Scientist: What surface does this minibinder cover on its target, a LacI family DNA-binding transcriptional regulator from an unclassified Cellulomonas?

The target sequence is MSSTSGGPAARRPFTEADLAVRLGVSRATVSRALHGTGRVSLPTRRRVLEMAERMGYVPNVMASELAAGRTRTVGLLLRDSYNPAYGLLHARLQSEAHRVGIEILTVTATGDVGASRQIAGLTRLLGMRVSGLIVATGDVPSERLLPFREAVPMIRAGRPESDPEIHAVTYDEEHHAALVVSHVLGRGHRSVAVLTPSREVSLPESVRATAMARLALAGGASVSAVSVHRNSDGIAEALGLVEAGEVTAVLCPTDLRALEVLRAAQARGLSVPGDVSVTGCDGVLPGLDLIGLTSVRLPVEELATRVVGHLVGLMREGGGDVVHESLRGALVEHGSVGAAPPAGAGPGRR

The starting binder is MKEIREMQEILVMLLEAYNKAYMKGKLTEEEIKKIDELYERLKEVLKEAKKLAKKGDPKSARKIKRLSKKFEELEKEYMKYVEKKLE

The predicted pose of the binder on its target:
Amino acid sequence: MSSTSGGPAARRPFTEADLAVRLGVSRATVSRALHGTGRVSLPTRRRVLEMAERMGYVPNVMASELAAGRTRTVGLLLRDSYNPAYGLLHARLQSEAHRVGIEILTVTATGDVGASRQIAGLTRLLGMRVSGLIVATGDVPSERLLPFREAVPMIRAGRPESDPEIHAVTYDEEHHAALVVSHVLGRGHRSVAVLTPSREVSLPESVRATAMARLALAGGASVSAVSVHRNSDGIAEALGLVEAGEVTAVLCPTDLRALEVLRAAQARGLSVPGDVSVTGCDGVLPGLDLIGLTSVRLPVEELATRVVGHLVGLMREGGGDVVHESLRGALVEHGSVGAAPPAGAGPGRR
Amino acid sequence: MKEIREMQEILVMLLEAYNKAYMKGKLTEEEIKKIDELYERLKEVLKEAKKLAKKGDPKSARKIKRLSKKFEELEKEYMKYVEKKLE
């Protein structure tokens, strides 16, 4: 270990060689004792471990796992730790992994990271000799995952997956869109705006939004699919349609976007649900009931449980039939959807 | 009015097909750019048709029929890029 740059020289960490000198044994003996690889007597192992603790020795866990040739570590590529639904998924994956004796190494792809950087993240995880992969991102296309599937047990979590060779546990986006649309149309709405992100912004949101648009059209409603791009969130356009009397509800593919709509509606003097109904999806923020946002609660906990369970099965037994499971959440009504205003009547400006 | 609803239904179908092709990863950057440009042109045709539908006069009705034909041609071009990738 080299010393640090700008201040007094830092004391270097103790090494396995330092332990060997202190104990009067070979470095190989110290390494075997610390890592549990090869043969060493129990008294010697106890001596090594006791000295390591007294000295404050910090083992190089990665080097130890590589030397053993097998890890109990699973790699996780997580798309967007800023989004609360991905944050909850991460926490529940960690908890489930702990329960079954697996460690998770996480590479995150938060922000403007493209598919190439996310694939580089998967390659780094393989270089660390992880024994399996969880892919919780919408940005890596199915075709780009196939080489990783060949390398280790792998499962996609959350994103819609149609490739018959890729194991996946996903959210039933059709069902969730139906829950929202049925609720909104059931309250008399017949003209709706749907915030519709492009795929490069978010493939899962684009799938959810287009399902809502299709189901609303099939239910007899007029639909304005309001495009969302990296540089335009579509909210001013959607609320402009409300003010013009062209739509009575704004359907958002996520709670974060719905919260921005609520904020913008308030800034314009539009009441929710009085002047406009608003819906979201994810359902994981603890205060949604206080905010009053009707949403779909995604079954994030069940997703984590099933993903880890299937992956462990793949790691132990090898291949079988490809897993394709879709999990259903539930509508959670919190008061952001009201009765539709009379047809053709805009709220007007205050 | 029938034309406006049909265009809306087709636009949503085109988005769904695009999402499926994108999900598979078989589209090149060049193809994505072309599909996005075609989609924007389709949206502009629908927007213009909606404005004309509000007027409701015979001249506007003839223009909507021409726009519907242009929309159909753009749809066919869009699907040439996307359909091959859905297999």

Colleague: It covers a target helix running through Leu203, Thr210, Arg214 and Leu217, a neighboring strand and nearby loops. The binder's first helix makes most of the contacts, helped by its second. All structures and outcomes here are computed predictions, not measurements.

Scientist: With the starting binder as our reference, what do the mutations L15F+Y22E+M23Q do?

Colleague: They are predicted to diminish binding greatly. In the reference, these first-helix residues rest against the target: Leu15 on Thr210, Tyr22 on Arg199, and Met23 on Arg159, Pro160 and Leu203. Polar replacements may spoil that packing, but this design has no reliable placement to inspect.

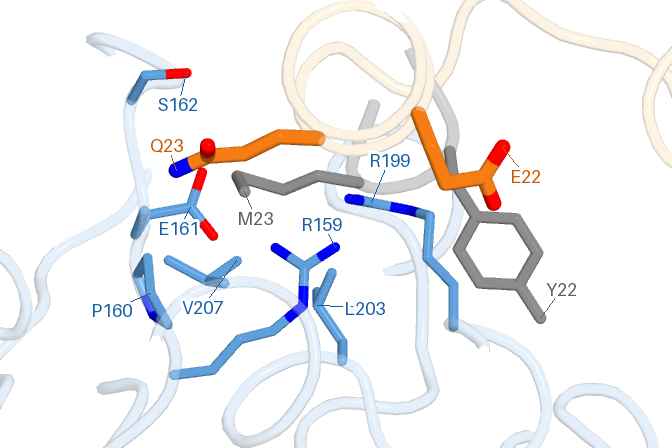
M23Q and Y22E near target Arg159, Pro160 and Arg199, with old side chains gray, new ones orange and target residues blue. The close-ups each come from a single predicted structure, whose polar contacts are dashed; only those that persist from model to model count as bonds in the text.

Scientist: What about L15F+E16V+Y18F+K43F?

Colleague: That design is computed to be highly unfavorable. Its position is uncertain, but valine cannot keep binder Glu16's salt bridge to target Arg214, nor phenylalanine binder Lys43's hydrogen bond to target Ser227.

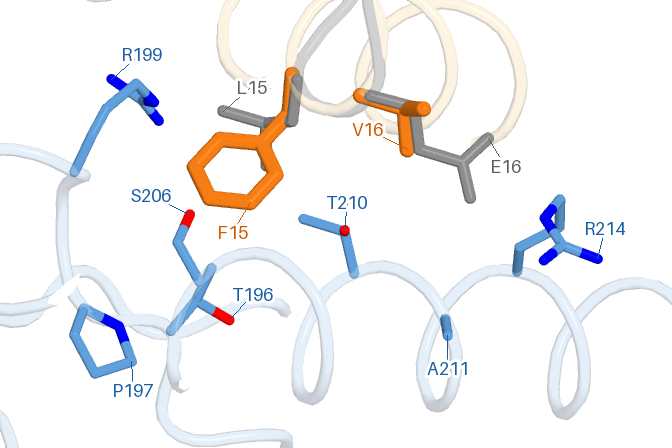
L15F and E16V, overlaid on the reference pose, near target Thr210 and Arg214.

Scientist: And Y18W+N19Y+K43E?

Colleague: It is far inferior by the score. Binder Trp18 still lies against target Arg199, and binder Glu43 still bonds to target Ser227. However, binder Tyr19 loses asparagine's hydrogen bonds to target Arg199 and Ser206, suggesting that a small polar side chain fits better there.

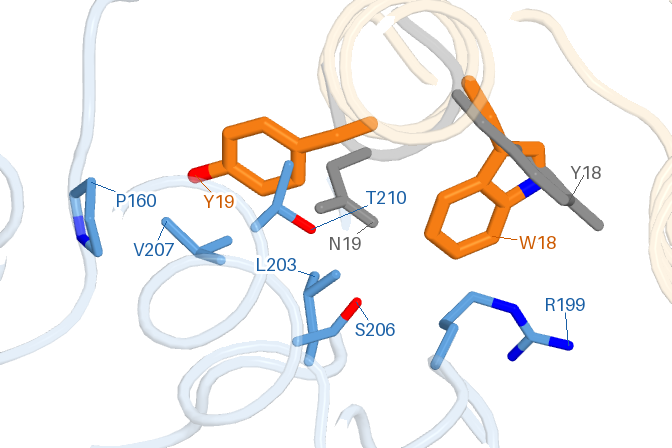
N19Y and Y18W beside target Arg199, Leu203 and Ser206.

Scientist: How does R5H+Q8E+M23F+G25K fare?

Colleague: It is predicted to destabilize the complex severely. Binder positions 5 and 8 lose their hydrogen bonds to the target backbone. Binder Phe23 still packs, but backbone bonds from binder positions 23 and 24 to target Ser142 and Glu143 disappear. Perhaps the rigid ring displaces the helix end.

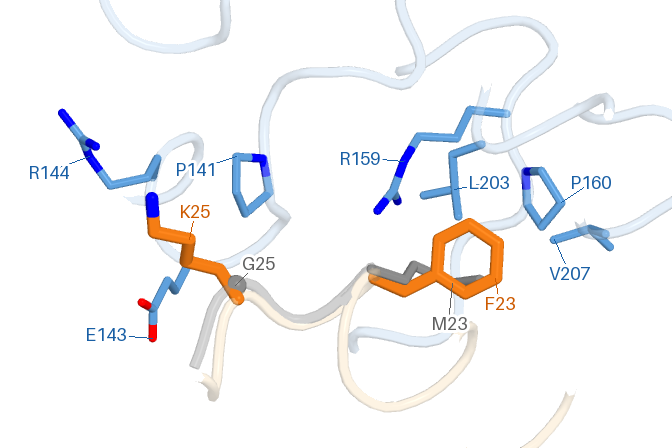
M23F and G25K near target Glu143, Arg159 and Pro160.

Scientist: What happens with R5H+A17L+I32N?

Colleague: This design is expected to enhance affinity and becomes the reference. Binder His5 rests against target Leu217, where arginine bonded to the backbone, and binder Gln8 gains a hydrogen bond to target Ser222. Binder Leu17 and Asn32 make no persistent target contact here, so the contacts don't reveal which mutation helps.

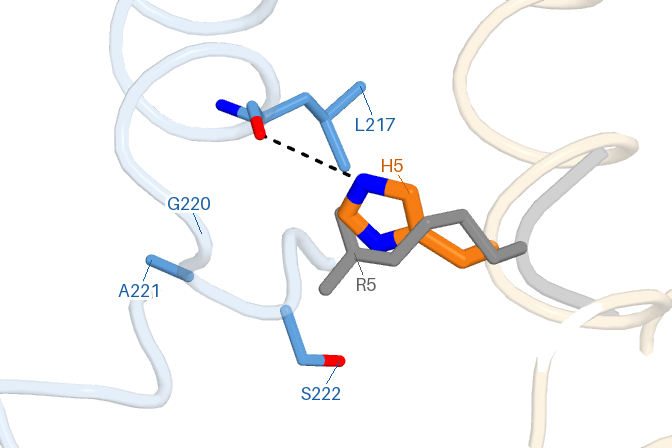
R5H beside target Leu217 and Ser222.

Scientist: And H5K+G25L+K26N?

Colleague: Predicted binding is essentially unchanged, so the reference stays. Binder Lys5 bonds to target Leu217's backbone, and the backbone of binder loop residue Asn26 bonds to target Glu143, which binder Leu25 only grazes. Losses elsewhere, including binder Gln8's bond to target Ser222, may offset the gains.

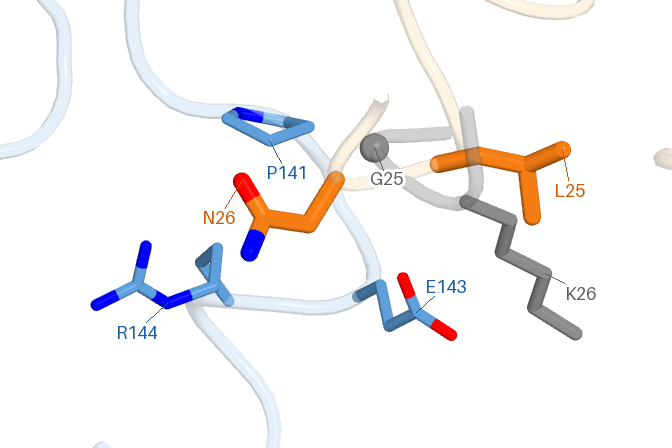
K26N and G25L near target Glu143 and Arg144, with the old binder overlaid on the new pose.

Scientist: What does Q8E+Y18I+K50R+Y81K do?

Colleague: It is predicted to boost binding, and these mutations join the reference. On the binder's second helix, Arg50 hydrogen-bonds to target Ser224 and the Val223 backbone, where lysine hardly made contact. Binder Glu8 and Ile18 retain their predecessors' contacts, while Lys81, on the third helix, stays off the interface. Binder Asn19 swaps its bond to target Arg199 for one to Thr210. Arginine's reach and branched hydrogen-bond donor plausibly suit this strand, though its contribution isn't isolated.

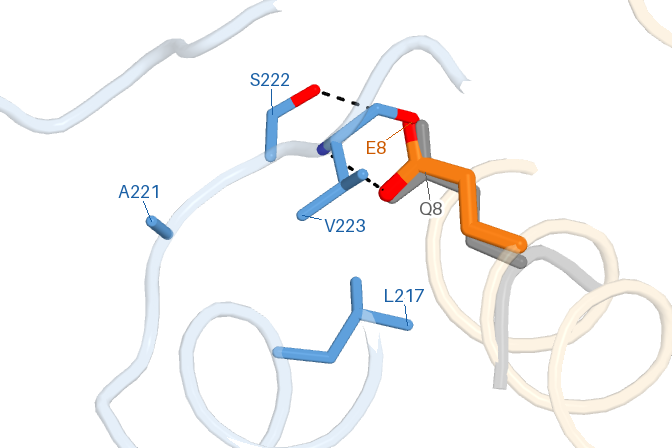
Q8E beside target Leu217, Ser222 and Val223.

Scientist: How about E8D+E16Y+D36Q?

Colleague: It is expected to reduce affinity sharply. Binder Asp8 seems too short to keep the bonds to target Ser222 and Val223. Binder Tyr16 and Gln36, both neutral, give up salt bridges to target Arg214 and Arg199, respectively.

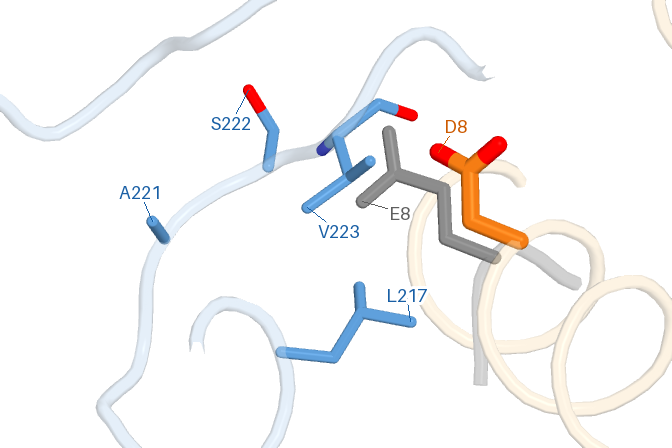
E8D beside target Leu217, Ser222 and Val223.

Scientist: And E16V+R50L+K54A?

Colleague: The result is computed to be very unfavorable. No dependable pose emerges, but these nonpolar side chains cannot reproduce the salt bridges to target Arg214 and Glu246 or the hydrogen bonds to the target strand.

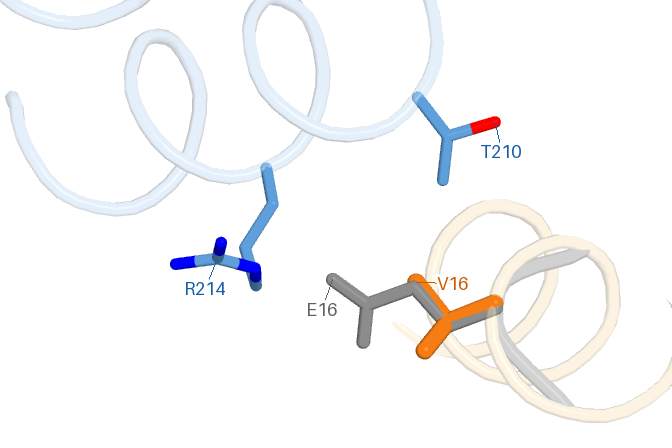
E16V, overlaid on the reference pose, near target Thr210 and Arg214.

Scientist: What comes of E16Q+I18V+M23S?

Colleague: That design is inferior by the score. Binder Val18 still contacts target Arg199, but binder Gln16 lacks the salt bridge. Binder Ser23 retains backbone bonds to target Ser142 and Arg159 while losing methionine's packing, so both charge and side-chain length may matter.

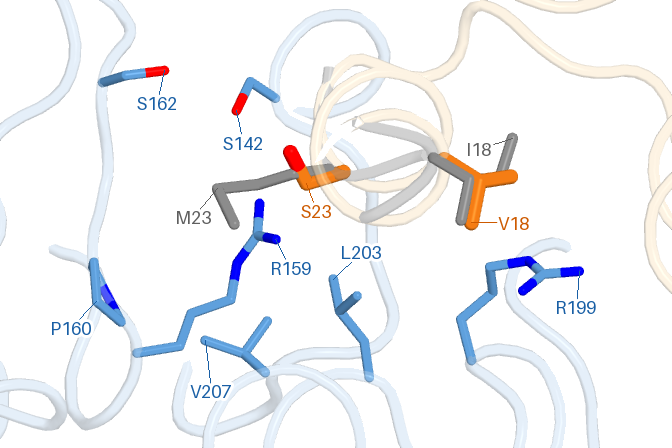
M23S and I18V near target Ser142, Arg159 and Arg199.

Scientist: What about E9P+V12I+E16A+G25D?

Colleague: Binding is predicted to diminish drastically, and the design cannot be placed with confidence. Proline may distort the binder's first helix, and alanine removes Glu16's charge. Isoleucine might also crowd the spot where binder Val12 meets target Ala213, Arg214 and Leu217.

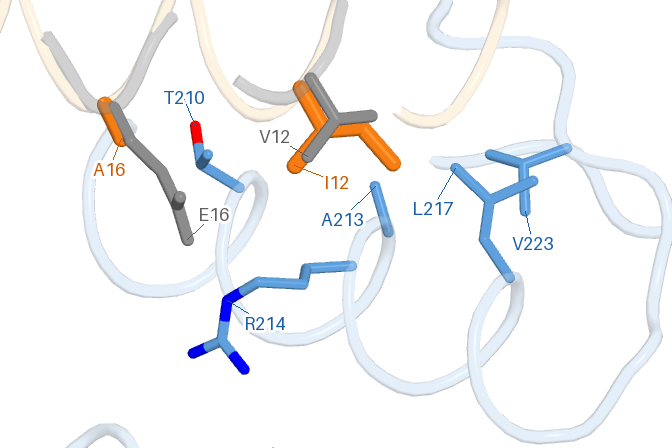
V12I and E16A, overlaid on the reference pose, near target Ala213, Arg214 and Leu217.

Scientist: And E16H+K24H+Y39W+E40P?

Colleague: These mutations are predicted to destabilize the complex greatly, leaving its geometry unresolved. Besides replacing binder Glu16, they remove binder Glu40, which hydrogen-bonds to target Ser227 and His229, and put proline in the second helix. Binder Lys24 bonds through its backbone and Tyr39 only brushes the target, so those changes are harder to interpret.

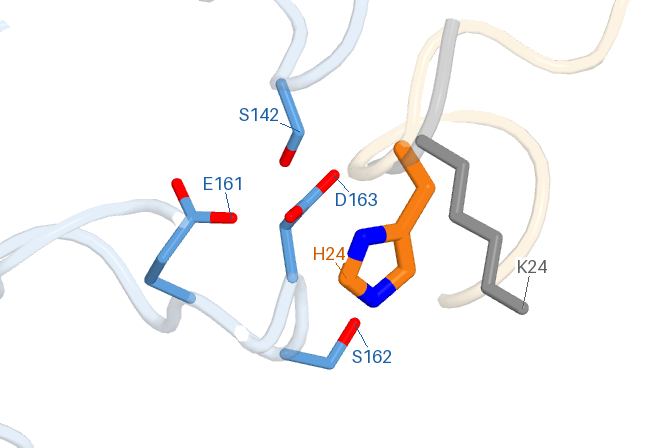
K24H, overlaid on the reference pose, near target Ser142 and Glu161.

Scientist: How does E8F+M23L+E40Q compare?

Colleague: By the score it is far inferior, with no trustworthy pose. Phenylalanine cannot make binder Glu8's hydrogen bonds, and branched leucine may fit against the target's Arg159 loop less well than flexible methionine.

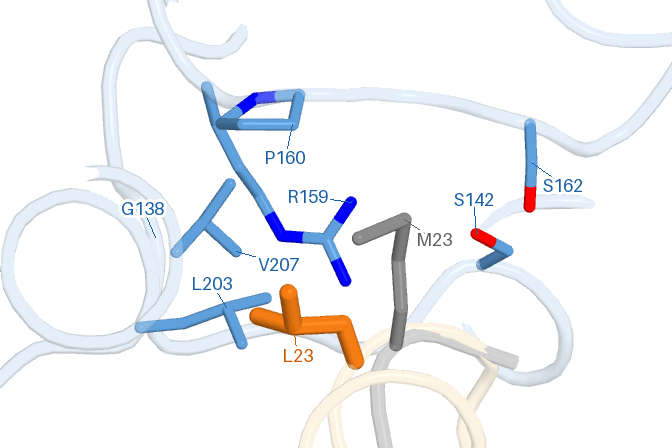
M23L, overlaid on the reference pose, near target Arg159, Pro160 and Leu203.

Scientist: What of E8M+Y22K+M23L?

Colleague: It is expected to reduce affinity steeply. The new contacts are uncertain, but binder position 8 again loses its polar group, and the binder's Tyr22 ring is no longer there to cover target Arg199, Glu200 and Leu203.

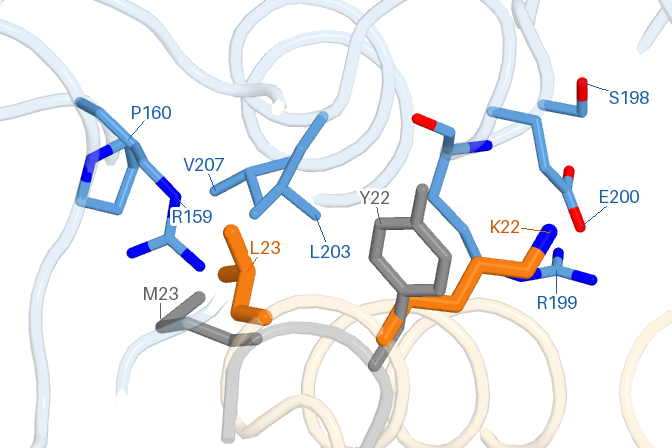
M23L and Y22K, overlaid on the reference pose, near target Pro160, Arg199 and Leu203.

Scientist: And E9I+L15Q+K26R+N32K?

Colleague: This design is computed to be strongly unfavorable. Binder Ile9 gains packing against target Leu217, and binder Arg26 preserves a salt bridge to target Glu143. But binder Gln15 only skims target Thr210. Binder Asn32, which in the current reference bonds to target Arg199 and Glu200, loses those bonds as lysine, possibly through repulsion by the arginine.

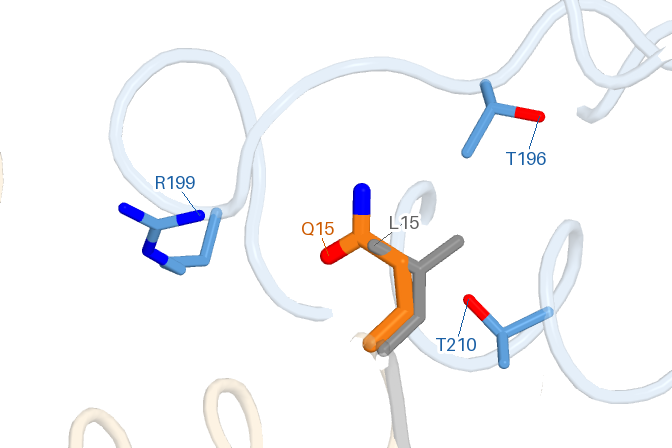
L15Q near target Thr196, Arg199 and Thr210.

Scientist: Which design comes out best overall?

Colleague: The predictions favor the one carrying R5H+A17L+I32N and Q8E+Y18I+K50R+Y81K, whose interface is modelled with confidence.

Its sequence is MKEIHEMEEILVMLLELINKAYMKGKLTEEENKKIDELYERLKEVLKEARKLAKKGDPKSARKIKRLSKKFEELEKEYMKKVEKKLE

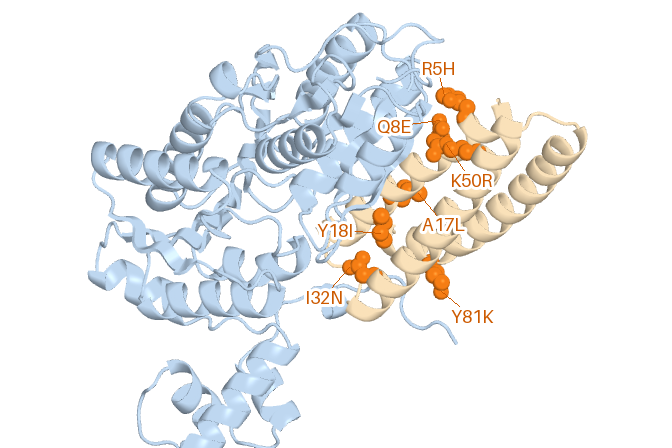
The final complex, with the target pale blue, the binder pale orange and side chains differing from the start as orange spheres.

Scientist: So what does this target want from a binder?

Colleague: The mutations come in groups, so individual preferences are inferences. On the binder's first helix, the predictions favor nonpolar Val12 and Leu15 against the target helix, aromatic Tyr22 over target Arg199, and long, flexible Met23 beside target Pro160. Among these sit the binder's polar anchors: glutamate or glutamine at position 8 for target Ser222 and Val223, acidic Glu16 for target Arg214, and compact Asn19 for target Ser206.

On the second helix, they favor Asn32 and Asp36 facing target Arg199, Glu40, Lys43 and Arg50 hydrogen-bonding along the target strand, and Lys54 pairing with target Glu246. Binder positions 5, 18, 25 and 26 appear more tolerant. The predictions disfavor designs that neutralize Glu16, replace Met23, exchange polar anchors for hydrophobic side chains, or put proline into either contacting helix.